Edits to an antibody Fv against a bacterial SUI1 domain-containing protein

Target: MRQESYKKQVPQGTQVYSTDPDPLPPPAAPDPGPPPKQQTARIWRDSKRRKGKTVTVIGGLQHDPATFEELLKTLKKSLGAGGTFKDGEIEIQGDHREAISAFFLKLGYKVKAVGG

Starting Fv, numbered sequentially along each chain: VH: QVQLVQSGAEVKKPGASVKVSCKASGYTFNFLNIHWVRQAPGQGLEWMGTIGMVLGDTNYAQKFQGRVSMTRDTSTSTVYMELSSLRYEDTAVYYCAREMLSRSFTEDTYSIGGLEYWGQGTLVTVSS VL: QSVLTQPASVSGSPGQSITISCTGTSSDVGYRNRVSWYQQHPGKAPKLMIYEVSKRPSGVSSRFSGSKSGNTASLTISGLQAEDEADYYCFSFINLDTGVFGGGTKLTVL

Every structure and every gain or loss described here was computed, not measured.

Mutant 1. With VH L32Y and S111F, the complex was predicted to be far less stable, and no reliable pose emerged. L32 in CDR-H1 had packed on target A102, while S111 in CDR-H3 grazed target L105. Aromatic rings may have been too bulky for these sites.

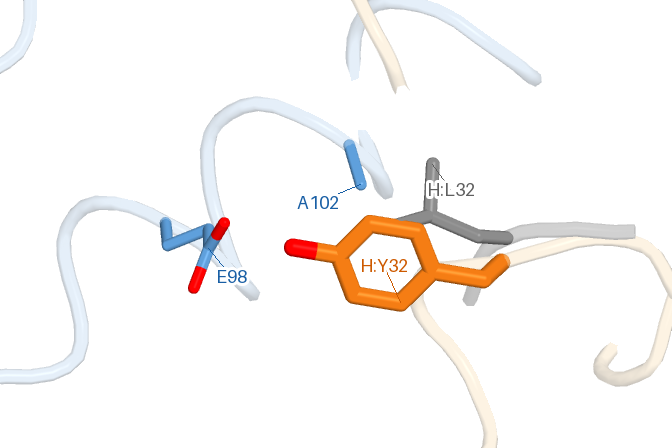
VH L32Y on the parent's pose beside target E98 and A102, with the old side chain gray, the new one orange and target residues blue. Only one of the repeated predictions is pictured each time, with dashes for its possible hydrogen bonds; the discussion ignores those that don't recur across predictions.

Mutant 2. After VH E107T and T109L, the binder was predicted to hold the target more tightly, and this became the parent sequence. Both CDR-H3 positions kept their contacts with target K112, faint at 107 and closer at 109, and VH D108 gained packing on target A113. Leucine may have suited the lysine's hydrocarbon stem, though neither edit was tested alone.

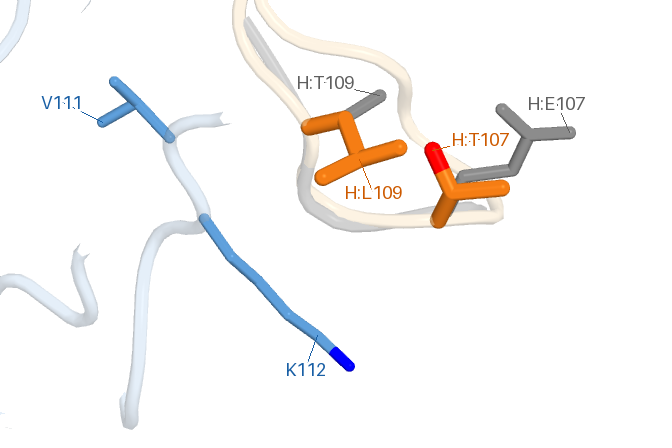
VH T109L and E107T with target V111 and K112.

Mutant 3. Adopting VH E99D and R103K gave a much weaker predicted hold and no dependable pose. In CDR-H3, E99 had formed a salt bridge with target K106, and R103 had packed on target A113 and hydrogen-bonded to the G116 backbone. Both charges were preserved, suggesting that reach or geometry mattered.

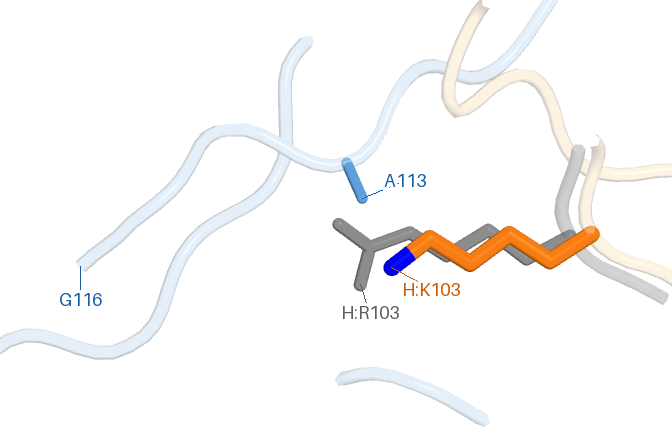
VH R103K with target A113 and G116.

Mutant 4. With VH V54G and S111K introduced, predicted affinity fell sharply, and the binder could not be placed reliably. V54 in CDR-H2 had rested on target F103, K106 and L107. Glycine removed that nonpolar side chain, while lysine put a charge near target L105; either could have hurt.

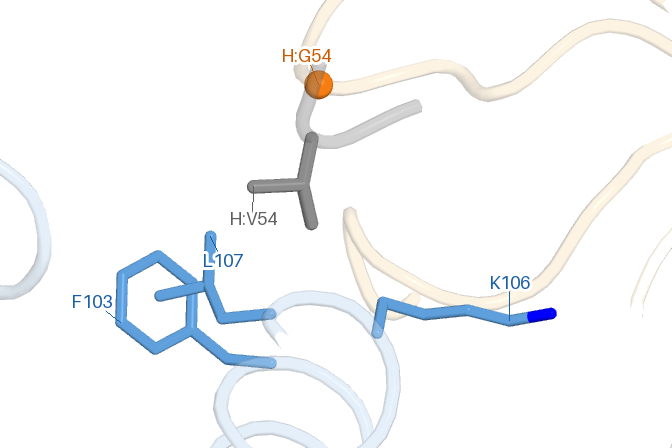
VH V54G on the parent's pose, with target F103, K106 and L107.

Mutant 5. Given VH T28S, F29L and L32Y, the modelled complex was much less stable, and its arrangement was uncertain. Among these CDR-H1 residues, T28 had brushed target E98 and F29 had made no steady contact. Tyrosine again replaced the leucine against target A102, making it a suspect, although a smaller residue at 29 might have disturbed the loop.

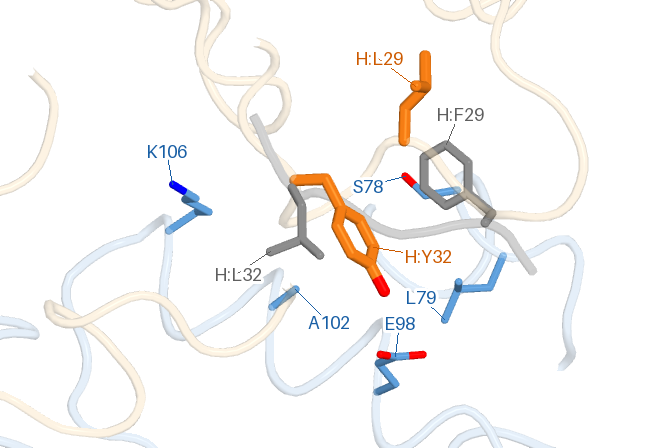
VH L32Y and F29L on the parent's pose, with target S78, L79, E98, A102 and K106.

Mutant 6. After VH N30S and S111G, the predicted grip was far looser, with no trustworthy pose. N30 and S111 had only skimmed target A99 and L105, respectively, so contacts did not explain the loss. Serine 111 may have helped shape CDR-H3.

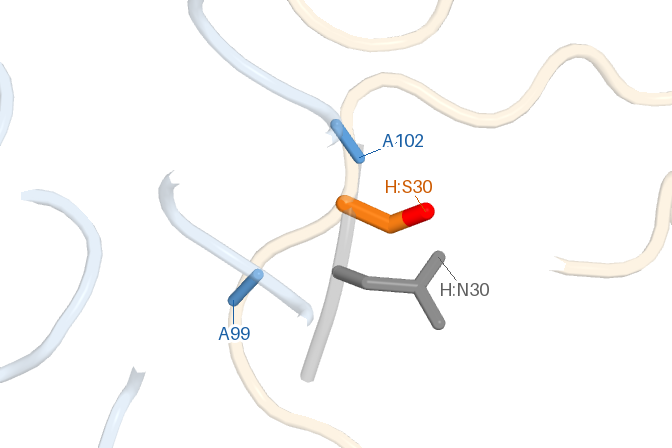
VH N30S on the parent's pose, with target A99 and A102.

Mutant 7. When VH R103D and Y110G were adopted, the target was predicted to be held far more weakly, without a settled pose. Y110 had packed on target S101, V111, K112 and A113 and made a backbone hydrogen bond with V111. Glycine removed that broad ring surface, and aspartate could not replace arginine as a donor to the target G116 backbone.

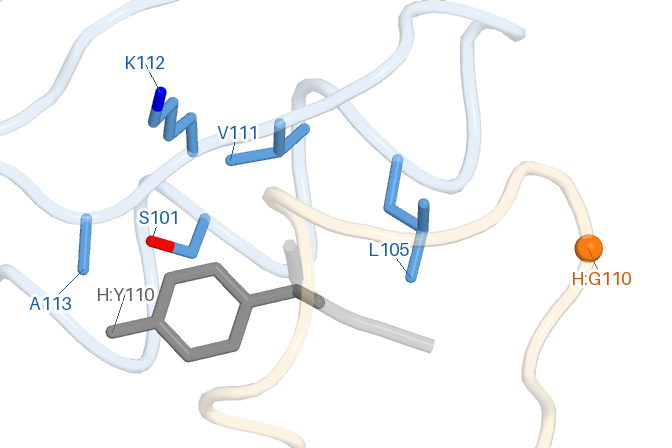
VH Y110G on the parent's pose, with target S101, L105 and V111 to A113.

Mutant 8. With VH E99D and T107D in place, computed affinity dropped steeply and no convincing pose remained. T107 had scarcely reached target K112, where the starting design had tolerated an acid. That pointed tentatively to position 99, where aspartate may have been too short for the salt bridge to target K106.

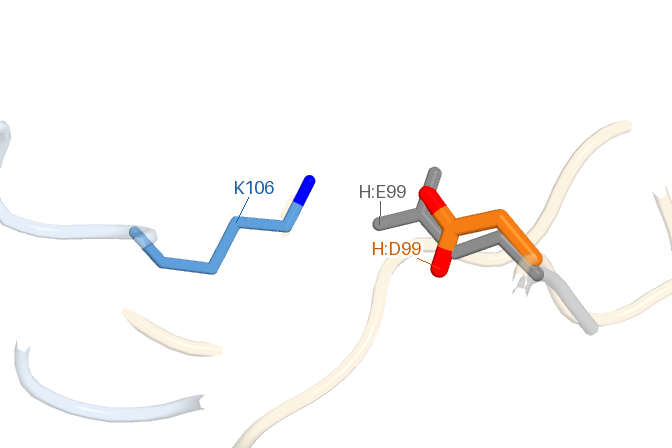
VH E99D on the parent's pose, with target K106.

Mutant 9. Once the binder acquired VH F29D and L101W, predicted stability was far lower and the pose unresolved. L101 in CDR-H3 had lain against target E98 and A102, where tryptophan may have crowded the helix. F29 had lacked a steady target contact, but charging a normally buried position could have unsettled CDR-H1.

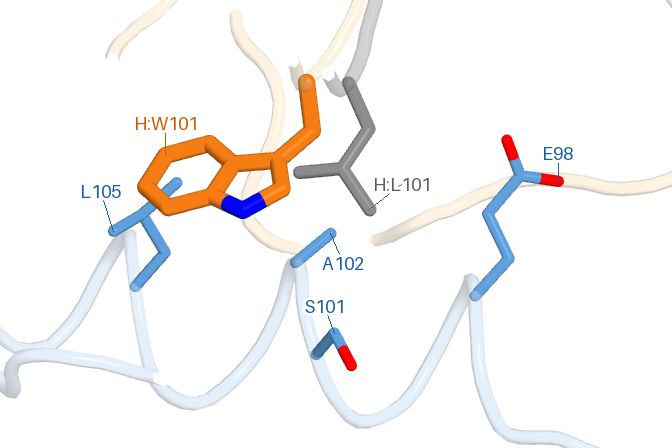
VH L101W on the parent's pose, with target E98, S101, A102 and L105.

Mutant 10. After VH D108Q and Y110L, the binder was predicted to hold on more loosely. Both backbone hydrogen bonds, to target A113 and V111, survived. However, Q108 lost packing on A113, and L110 kept only V111 of the tyrosine's four partners. VH V54 also lost its packing on target F103, K106 and L107. A new salt bridge from VH R98 to target E98 apparently did not compensate.

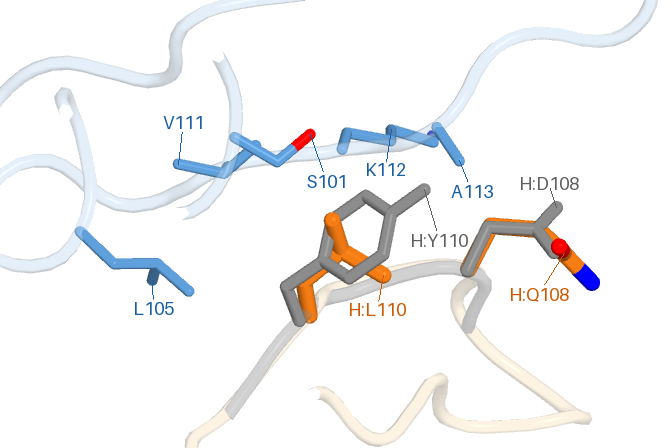
VH Y110L and D108Q with target S101, L105 and V111 to A113.

Mutant 11. Taking on VH L32F and E99Q greatly weakened the predicted hold and left the pose in doubt. Glutamine retained glutamate's length but lacked the charge for a salt bridge with target K106. Phenylalanine, like tyrosine earlier, may have fitted poorly against target A102.

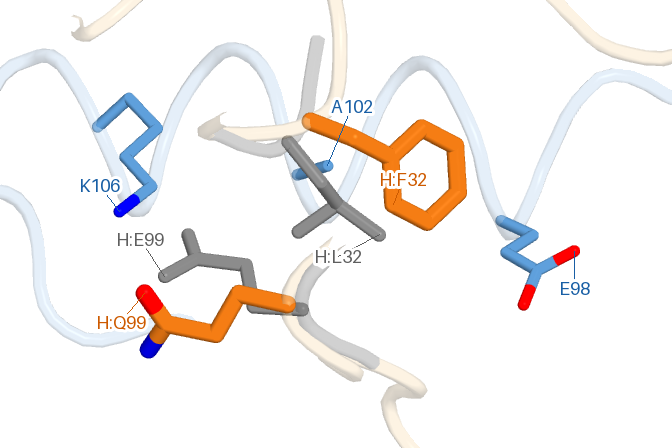
VH L32F and E99Q on the parent's pose, with target E98, A102 and K106.

Mutant 12. With VH N33D and VL K55R introduced, predicted affinity rose, and the mutant became the parent sequence. In CDR-H1, the hydrogen bond from N33 to target K106 gave way to packing and a salt bridge, giving that lysine a second acidic partner. VH R103 also gained a hydrogen bond to the target G115 backbone. VL 55 in CDR-L2 made no steady contact before or after, so N33D was the likelier contributor.

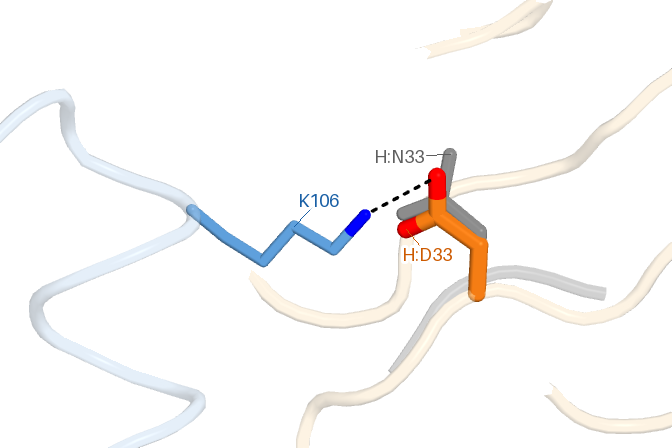
VH N33D with target K106.

Mutant 13. Carrying VH L32A, D33N and L109T, the complex was predicted to be far less stable. A32 only grazed target A102 and K106, N33 kept packing on K106 but lost the salt bridge, and T109 only brushed target V111 and K112. VH V54 lost target K106, and VH R103 lost its bond to target G115. VL L96 and D97 gained a backbone hydrogen bond and a salt bridge to K106, respectively, but these seemingly could not offset the losses.

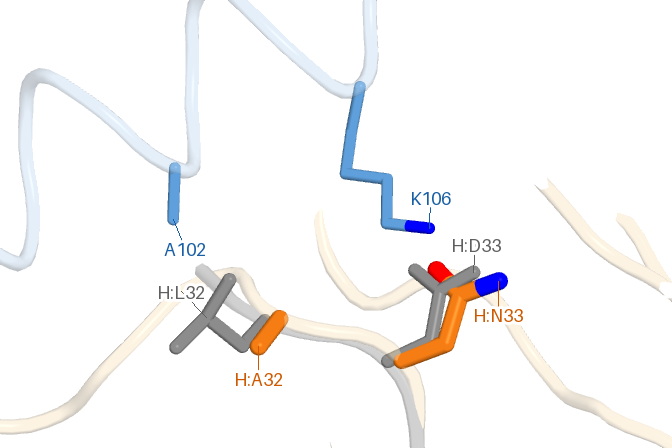
VH D33N and L32A with target A102 and K106, the parent laid onto the new pose.

Mutant 14. After VH F31Q, R98L and L109S, the modelled grip was much looser and no pose was credible. F31 in CDR-H1 had covered target S78, A99, A102 and F103, a largely nonpolar patch probably ill suited to glutamine. Serine shortened the side chain that had packed on target K112. VH R98 had no steady contact in this parent but may have supported CDR-H3.

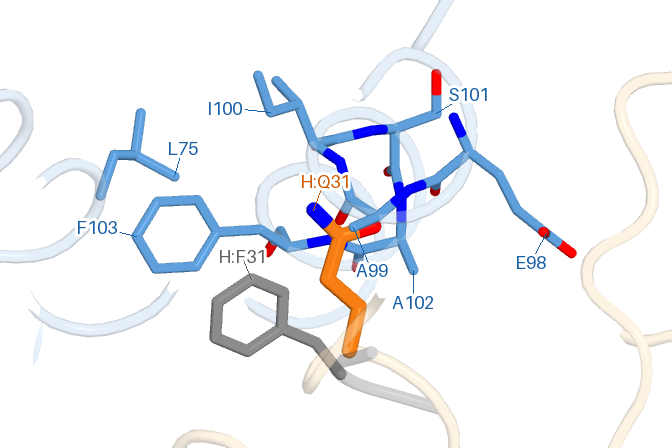
VH F31Q on the parent's pose, with target L75 and E98 to F103.

Mutant 15. Adoption of VH F29I, Y110F and S111W left a far weaker predicted hold and no reliable placement. F29 had packed on target S78 in this parent. Phenylalanine at 110 lacked only the hydroxyl of the tyrosine that had lain on target S101, V111 and A113, whereas tryptophan added considerable bulk near target L105. The three effects could not be separated.

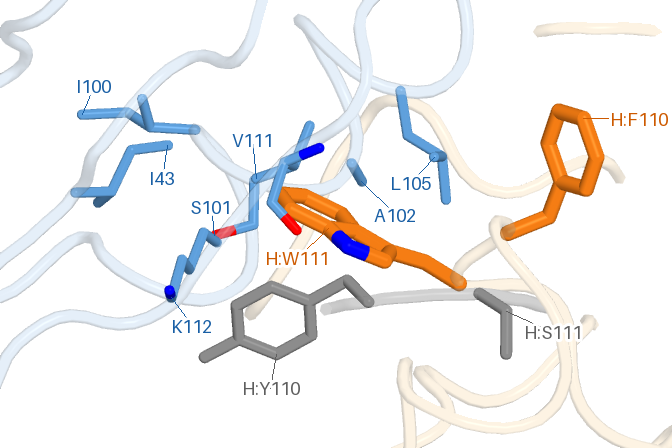
VH Y110F and S111W on the parent's pose, with target residues including S101, L105, V111 and K112.

Mutant 16. With VH N30G, VH N59P and VL V29I introduced, predicted affinity increased, and this became the parent sequence. N30 had grazed target E98, A99 and A102, but none of the new residues touched the target steadily. The pose shifted: VH T28, VH L32 and VL L96 gained packing on target A99, E98 and K106, respectively. VH F31 and L101 lost target A102, and VH L55 lost target L107. The benefit was presumably indirect, perhaps through backbone shape.

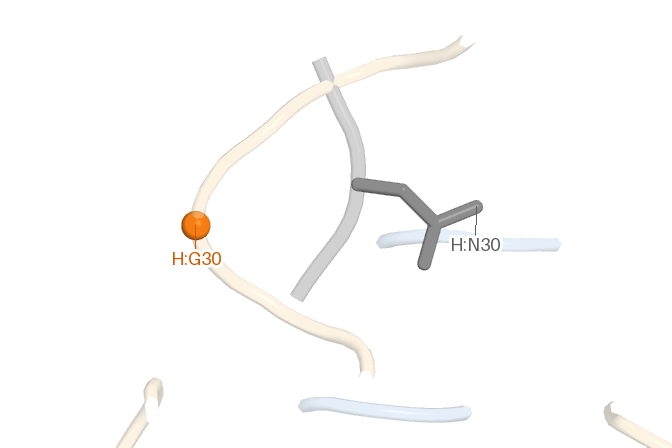
VH N30G, the parent laid onto the new pose, with no target residue close enough to draw.

Mutant 17. With VH L32A, VL R32Y and VL L96D acquired, the complex was predicted to be much less stable, with no dependable pose. Alanine trimmed the leucine that had packed on target E98 and A102. VL L96 in CDR-L3 had packed on target K106, where another acid might have been repelled by those already present. VL R32 in CDR-L1 had made no steady contact.

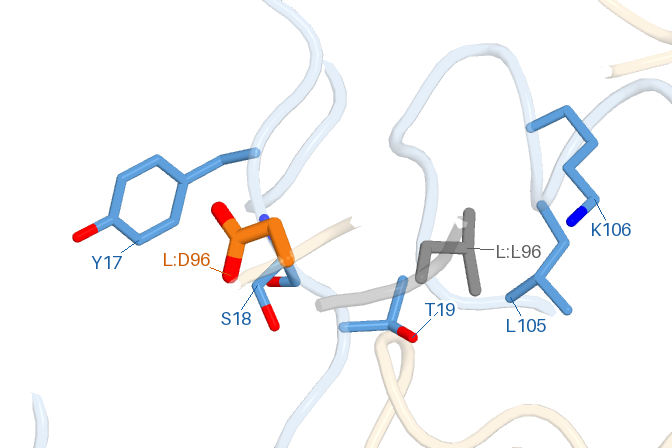
VL L96D on the parent's pose, with target Y17, S18, T19, L105 and K106.

The best design was mutant 16, predicted to bind far better than the start and with a confidently modelled interface. It carried VH N30G, N33D, N59P, E107T and T109L, plus VL V29I and K55R.

Final sequence: VH: QVQLVQSGAEVKKPGASVKVSCKASGYTFGFLDIHWVRQAPGQGLEWMGTIGMVLGDTPYAQKFQGRVSMTRDTSTSTVYMELSSLRYEDTAVYYCAREMLSRSFTTDLYSIGGLEYWGQGTLVTVSS VL: QSVLTQPASVSGSPGQSITISCTGTSSDIGYRNRVSWYQQHPGKAPKLMIYEVSRRPSGVSSRFSGSKSGNTASLTISGLQAEDEADYYCFSFINLDTGVFGGGTKLTVL

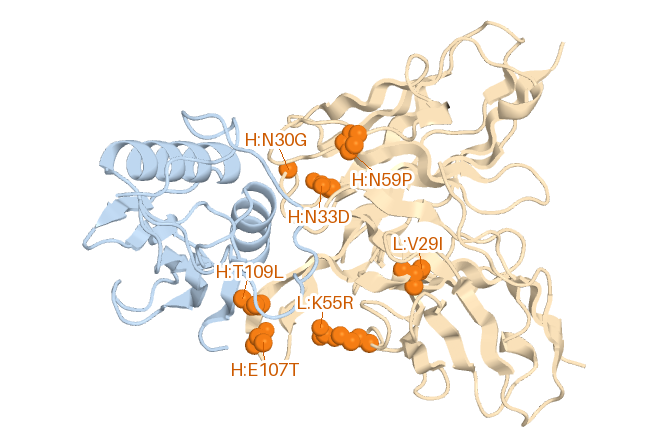
The final complex, target pale blue and binder pale orange, with side chains differing from the start as orange spheres.

The predictions favored two acids, VH D33 and E99, at target K106, with VH V54, VH I112 and VL L96 packing around it. On the target's helical surface, they favored aromatic VH F31 over S78, L79, A99 and F103, compact nonpolar VH V54 against F103 and L107, and leucines at VH 32 and 101 against A102 or E98. Target E98 also paired with VH R98. Along the target strand from V111 to A113, they favored backbone hydrogen bonds from VH 108 and 110, the broad ring of Y110 and leucine at 109, with VH R103 reaching the target G115 backbone.

The predictions argued against shortening or neutralizing VH E99, enlarging or shrinking VH L32, and replacing VH F29, F31, R103, Y110 or S111. Every mutant combined several edits, so these single-position preferences remained inferences.